Designing a minibinder against a Pseudonocardia STAS domain

A protein surface that mixes nonpolar side chains with charged ones sets a binder two tasks at once: it has to bury the greasy patches, and it has to compensate any polar group from which it strips water. The site on this STAS domain-containing protein from Pseudonocardia is such a surface, built mostly from helices and the loops beside them. The structures and outcomes described here all come from computation, and none has been measured.

The target sequence is MGADADGDEWAPCGRGSLVRVVHLRPAVPVVHVQGRLDHTTAPAVQKFVLEVLATSPWAVVLDLRALTDLAPDAVPALVELAYVAGDADIGLYLVTTDPVVAHVLAAASVHRLFEIHPDIDSALRTMGQPQ

The starting minibinder, 74 residues long, is SPRISPEFRRLIREHRRINEELSAIVNAARARGRVIETPEEARAVLRENGVVLPESARIIITPAGKFYVLNLLQ

Folding the sequences together gives this model.
């Protein structure tokens, strides 16, 4: 399953993580991640999101609401996504309400590298539009 | 209009630049045969090269051996 796959099908990324991409708007893919994000799954999830970023969207929403766990050893993979998106001037929005996810990012002092929102609508209201 | 504020973009780029510079020091030492598998070993190599990280800095070395320094921005 490629990064530009559209629909409701989930695809495996490593052991214990599933991903799905849905385009809410033509230029705004939402990547839904389910399961564990740790050193064993993070490389595949990162590769998937990098492929989405390579299509030069206006923004990418990374929906983390279905994560069961975010291990600190996966944080570098997310930081690399912020680096790539920032270089390309692509908005990268993380969606989570889980205080554990927010805490892991804050404990690593990388929360400032991300736009973090409680839901997709909040992220959409914040991002600029090419209209 | 940029999708990322100029200040936010500069923050991301500075974080990346610092990490790349520190990683280059660590990787050069590895290329010369230095064993660097723990944060303490990485700090020692950095110190030998004139770089003293604050105690608050967090070093992550992945199972694949990739080096990152987090918590660099005050």
């Amino acid at each position: 399953m490629g990064a530009d796959a559209d629909g409701d099908e989930w695809a495996p990324c490593g052991r214990g993580s599933l991903v799905r991409v849905v385009h809410l708007r033509p230029a705004v893919p939402v990547v839904h991640v389910q399961g564990r994000l740790d050193h064993t799954t993070a490389p595949a999830v990162q590769k998937f999101v990098l492929e989405v970023l390579a299509t030069s969207p206006w923004a990418v929403v990374l929906d983390l609401r279905a994560l069961t766990d975010l291990a600190p050893d996966a944080v570098p993979a997310l930081v690399e996504l912020a680096y790539v998106a920032g270089d390309a001037d692509i908005g990268l929005y993380l969606v989570t309400t889980d205080p554990v996810v927010a805490h892991v990012l804050a404990a690593a002092s990388v929360h400032r590298l991300f736009e973090i929102h409680p839901d997709i609508d909040s992220a959409l209201r914040t991002m600029g539009q090419p209209q | 209009s940029p999708r990322i504020s100029p200040e936010f973009r500069r923050l991301i780029r500075e974080h990346r630049r610092i990490n790349e510079e520190l990683s280059a020091i660590v990787n050069a030492a590895r290329a010369r045969g230095r064993v660097i598998e723990t944060p303490e070993e990485a700090r020692a190599v950095l110190r030998e090269n004139g770089v003293v990280l604050p105690e608050s800095a967090r070093i992550i070395i992945t199972p694949a051996g990739k080096f990152y320094v987090l918590n660099l921005l005050q």

The binder meets the target with its N-terminal loop, its first helix, and two strands with their adjoining loops. Each mutant is compared with the reference, the best design so far, which at first is the starting sequence.

Valine in place of the binder's Ile12 ranks worse. The isoleucine, on the first helix, rests against target Tyr83. Valine is one carbon shorter and may not reach as well, but the mutant cannot be placed reliably on the target, so there are no new contacts to check that idea against. Ile12 stays.

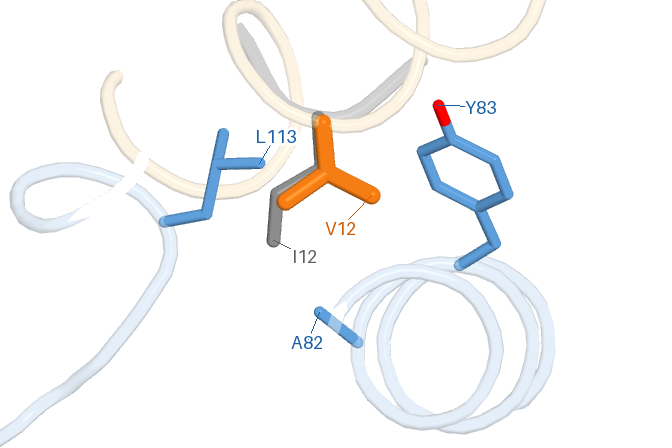
Valine in place of Ile12 near target Ala82, Tyr83 and Leu113, with the old side chain gray, the new one orange and the target residues blue. Here and below, any dashes link polar atoms that lie close in one sampled model; the text counts only contacts that most of the models share.

Arginine in place of Phe8, on the same helix, is predicted to improve binding. The phenylalanine lies against target Leu113, Phe114 and Glu115. Arginine keeps those contacts, hydrogen bonds to the target backbone at Arg112 and Phe114, and forms a salt bridge with Glu115. Its aliphatic stem apparently stands in for the ring, while its tip serves polar groups that a ring cannot.

Other contacts shift too. Binder Ile12 gains target Leu113 as binder Leu11 loses it, and binder Lys66 pairs with target Glu80. The binder also gives up a backbone hydrogen bond from Ile4 to target Asp89 and a salt bridge from Arg13 to target Asp87. The Arg8 mutant becomes the reference.

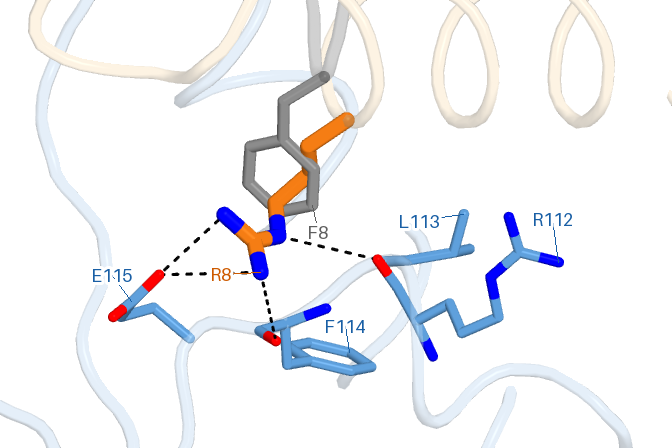
Arginine in place of Phe8, with target Arg112, Leu113, Phe114 and Glu115.

With phenylalanine in place of Arg58, on the first strand, the modelled interface improves greatly. This arginine hydrogen bonds to the backbone of target Ala107 in the starting design, but in the reference it only grazes target Pro72. The phenylalanine settles against target Ala108. The likely gain is that a nonpolar ring now covers a nonpolar spot where a flexible, charged chain was doing little. Phe58 is carried forward with Arg8.

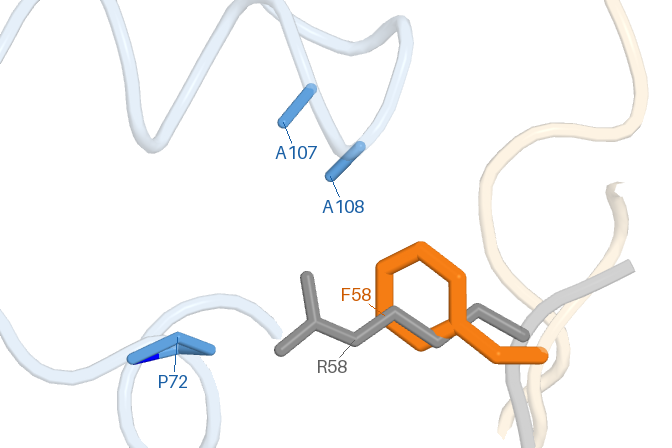
Phenylalanine in place of Arg58, with target Pro72, Ala107 and Ala108.

Arginine in place of Lys66, on the second strand, is strongly disfavored by the calculation. The lysine only brushes target Glu80 in this reference, whereas arginine makes a salt bridge with it, and another appears between binder Arg16 and target Asp87. These contacts do not explain the result, and they show that added salt bridges need not mean a better design. The lysine is kept.

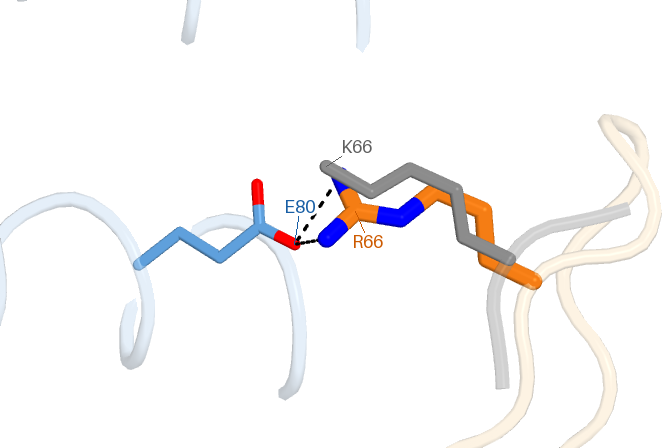
Arginine in place of Lys66, beside target Glu80.

Serine in place of Arg3, in the N-terminal loop, is predicted to impair binding. The arginine lies along target Trp58 and Asp89 and hydrogen bonds to the backbone of Pro57 and Asp89. Serine still touches Trp58 and finds other hydrogen bonds, to target Trp58, Gly91 and Tyr93, while binder Ser1 adds one to Trp58. However, binder Ile4 and Arg9 both lose hold of target Gly86, so the rearrangement may cost more than it brings. Arg3 remains.

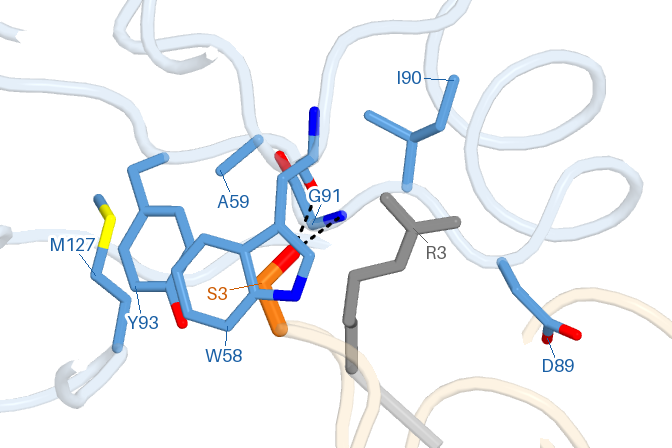
Serine in place of Arg3, with target residues including Trp58, Asp89, Gly91 and Tyr93.

Glutamate in place of Tyr68, on the second strand, ranks far worse. The tyrosine rests on target Pro76 and hydrogen bonds to Glu80, while glutamate makes no lasting contact and is probably repelled by that acid. Although binder Phe58 picks up target Pro72, binder Leu70 comes away from target Val75 and Ala108, and the main-chain hydrogen bond between binder Asn71 and target Ala108 disappears. The tyrosine seems to help seat this whole stretch, and it is retained.

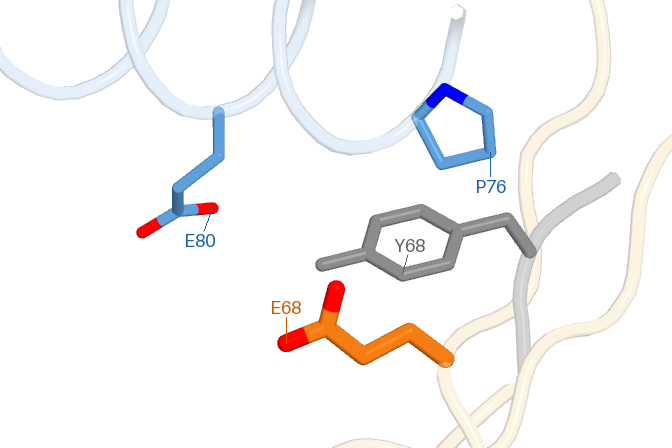
Glutamate in place of Tyr68, with target Pro76 and Glu80.

Glutamine in place of Arg9, on the first helix, is predicted to be harmful. Both side chains hydrogen bond to the backbone of target Gly86, but glutamine leans on that glycine and gives up arginine's packing and salt bridge with target Asp89. Binder Ile4 also loses Gly86, and binder Ile12 loses target Ala82. Removing a positive charge beside an acidic loop is a plausible cause, and the reference keeps Arg9.

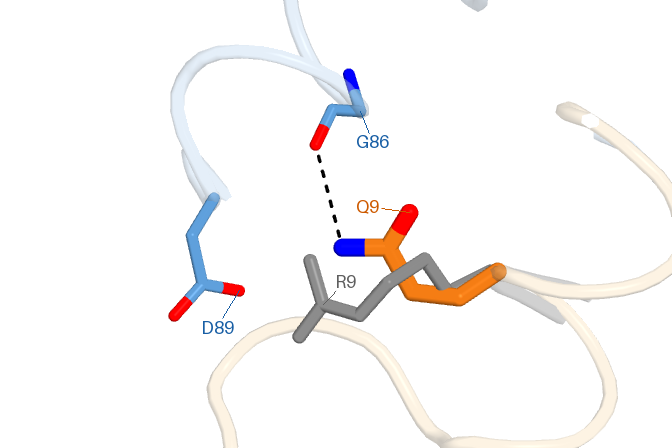
Glutamine in place of Arg9, with target Gly86 and Asp89.

The modelled interface deteriorates with aspartate in place of Glu7. The glutamate, also on the first helix, is just within reach of target Arg112, and aspartate has no stable target contact. The shorter chain may hold its charge too far away, and aspartate is generally less at home in a helix. The mutation is dropped.

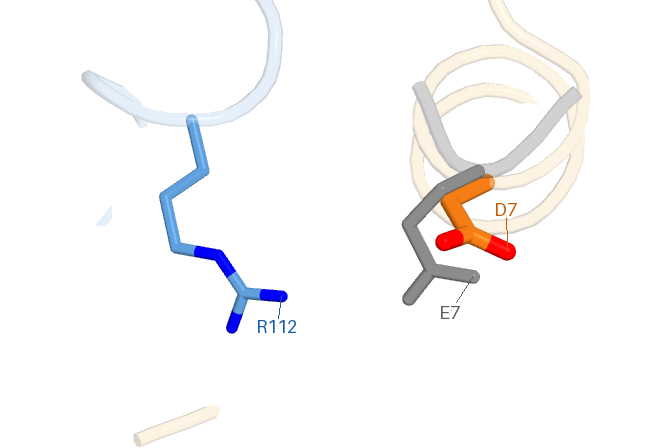
Aspartate in place of Glu7, near target Arg112.

Tyrosine in place of Arg3 is predicted to impair binding severely. The arginine's contacts with target Pro57, Trp58 and Asp89 give way to a hydrogen bond from the binder backbone to target Tyr93. Binder Pro2 gains target Gly91, but binder Ile4 loses target Gly86 and Ile90, and binder Ile12 loses target Ala82. Both a small and a bulky neutral replacement thus lose the contact with Asp89, which suggests that arginine's charge and reach matter. Arg3 again stays.

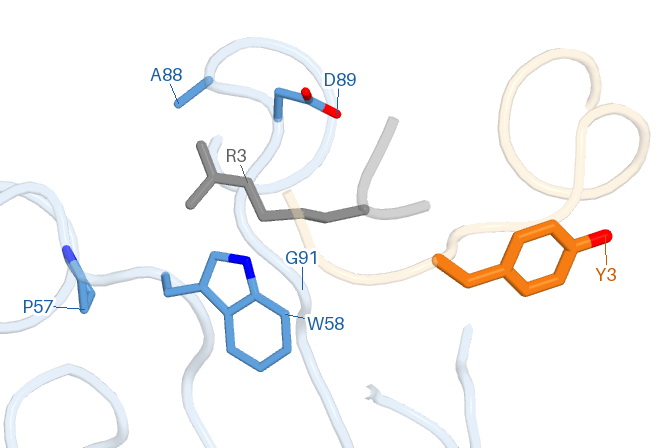
Tyrosine in place of Arg3, with target Pro57, Trp58, Ala88, Asp89 and Gly91.

Tryptophan in place of Asn19, farther along the first helix, ranks much worse. The asparagine hardly reaches target Tyr83. Tryptophan does press against it, but binder His15 loses target Val110 and binder Asn71 loses its packing against target Ala108. The large indole may make its contact by nudging the binder off others, and it is not adopted.

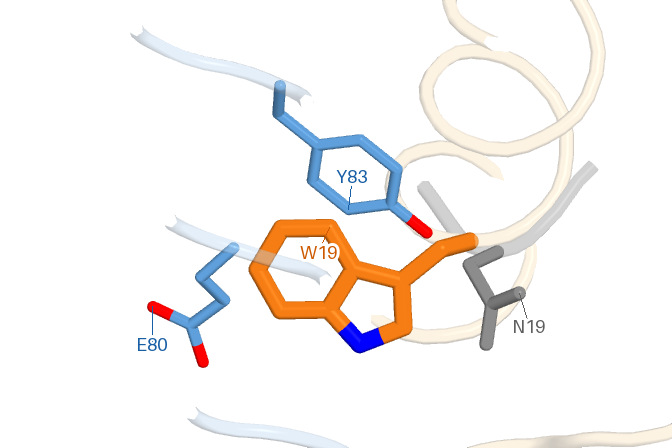
Tryptophan in place of Asn19, with target Glu80 and Tyr83.

The calculation heavily disfavors histidine in place of Ile60, on the first strand. Isoleucine sits against target Pro76. Histidine touches both Pro76 and Asp73, and binder Gln74 gains target Ser109, so lost contacts are not the explanation. Perhaps a polar imidazole is a poorer cover for the proline ring than a branched hydrocarbon. Ile60 is kept.

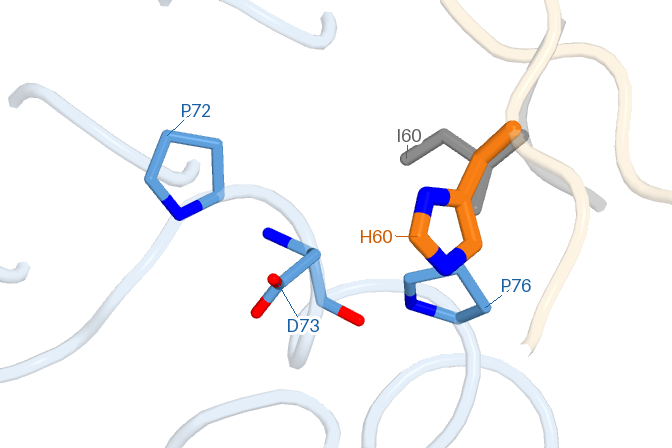
Histidine in place of Ile60, with target Pro72, Asp73 and Pro76.

Tyrosine in place of Leu11, on the first helix, is predicted to be very harmful. Leucine lies against target Arg112, and tyrosine extends to Leu113 as well. New contacts also appear elsewhere, with target Asp87, Ser109 and Arg112. In exchange, binder Arg8 loses Leu113, binder Arg9 loses its salt bridge to target Asp89, and binder Ile12 leaves target Ala82. The larger ring seems to crowd its neighbors out of their positions, and leucine remains.

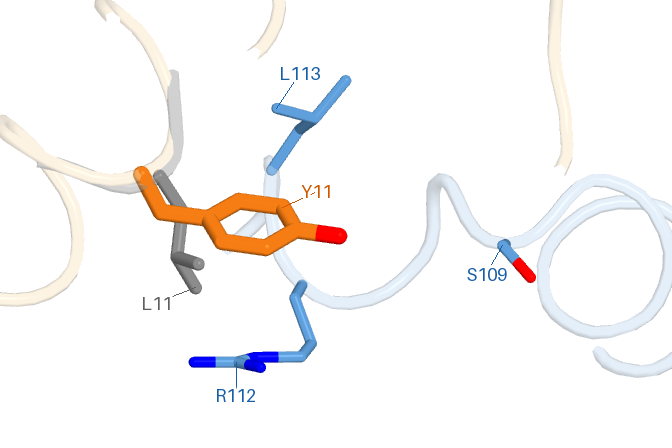
Tyrosine in place of Leu11, with target Ser109, Arg112 and Leu113.

Leucine in place of Phe58 ranks worse. Either side chain contacts target Ala108, and the only loss elsewhere is between binder Ile4 and target Asp89. Nonpolar character alone therefore seems insufficient here, and the broad, flat ring may cover the patch more fully. Phe58 stays.

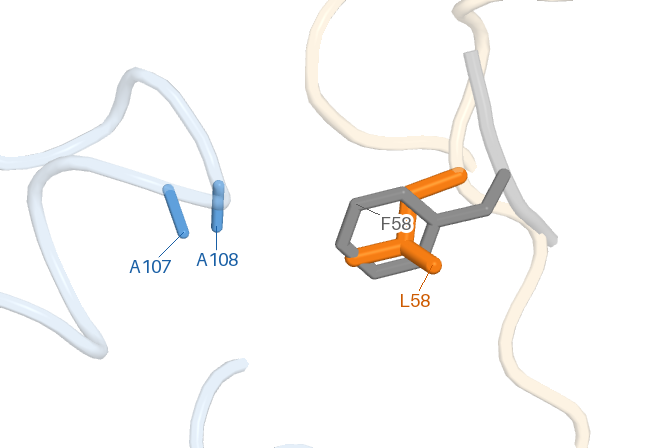
Leucine in place of Phe58, with target Ala107 and Ala108.

Glycine in place of Asn71, in the loop after the second strand, is favored by the calculation. The asparagine's packing against target Ala108 and its hydrogen bond to Ser109 are gone, but the main-chain hydrogen bond to Ala108 survives. Binder Leu70 gains target Pro76, while binder Ile4 loses target Asp89. Glycine's backbone freedom may let the end of the strand settle more comfortably. Gly71 joins Arg8 and Phe58 in the reference.

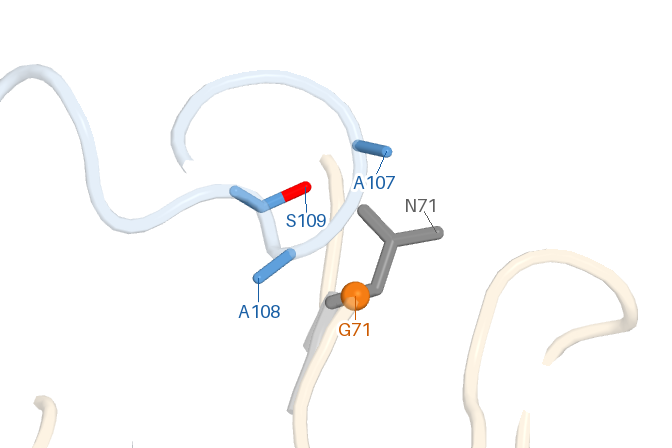
Glycine in place of Asn71, with target Ala107, Ala108 and Ser109.

With methionine in place of Arg16, on the first helix, the modelled interface deteriorates sharply. Both residues lie against target Tyr83, and the contacts offer no explanation. The positive charge may be useful near target Asp87, but that is conjecture. Arg16 is retained.

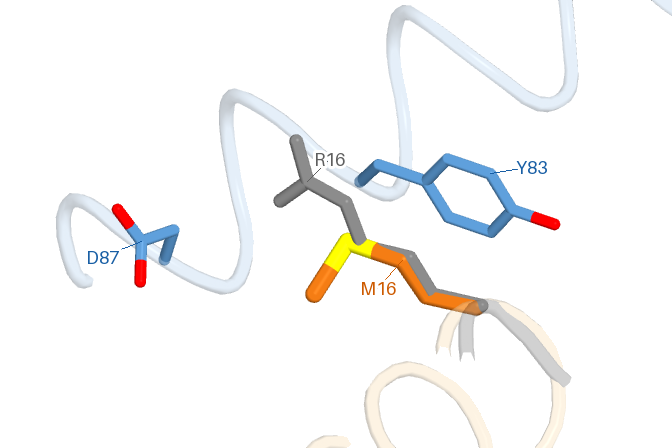
Methionine in place of Arg16, with target Tyr83 and Asp87.

Proline in place of Tyr68 is predicted to impair binding greatly. Proline still touches target Pro76 but lacks the tyrosine's packing and hydrogen bond with Glu80. Binder His15 stops packing against target Tyr83, although binder Arg3 and Asn19 gain hydrogen bonds. As with glutamate, the trouble is probably the loss of a side chain that spans Pro76 and Glu80, and proline may distort the strand besides. The mutation is not kept.

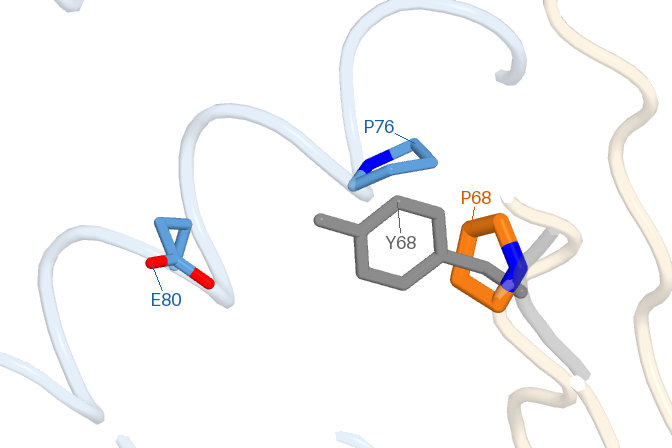
Proline in place of Tyr68, with target Pro76 and Glu80.

The best design overall has arginine in place of Phe8, phenylalanine in place of Arg58 and glycine in place of Asn71. It ranks far better than the starting design, and its interface is predicted with confidence.

Its sequence is SPRISPERRRLIREHRRINEELSAIVNAARARGRVIETPEEARAVLRENGVVLPESAFIIITPAGKFYVLGLLQ

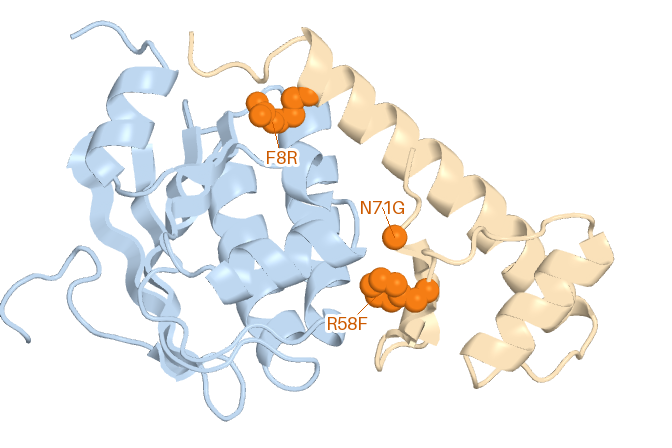
The whole final complex, with the target pale blue, the binder pale orange and the side chains that differ from the start as orange spheres.

Against this target, the predictions favor nonpolar cover for the exposed helical surface. On the binder's strands, that means an aromatic ring at position 58 over target Ala107 and Ala108, isoleucine at 60 against Pro76, and tyrosine at 68 spanning Pro76 and Glu80. Binder Leu70 adds packing beside them, and glycine is preferred to asparagine at 71, where the backbone supplies the hydrogen bond. On the first helix, leucine at 11 and isoleucine at 12 are favored, with binder Ile12, His15 and Arg16 gathered around target Tyr83.

Toward the acidic parts of the site, the predictions favor arginine: at binder position 8, where it engages target Glu115 and the nearby backbone, at 3 and 9 beside target Asp89, and at 16. They also prefer glutamate at 7, opposite target Arg112, and lysine at 66, opposite target Glu80. They disfavor neutral replacements for those arginines, shorter side chains at 7 and 12, bulky aromatics at 11 and 19, histidine at 60, arginine at 66, and an acid or proline at 68, even where the mutation adds contacts of its own.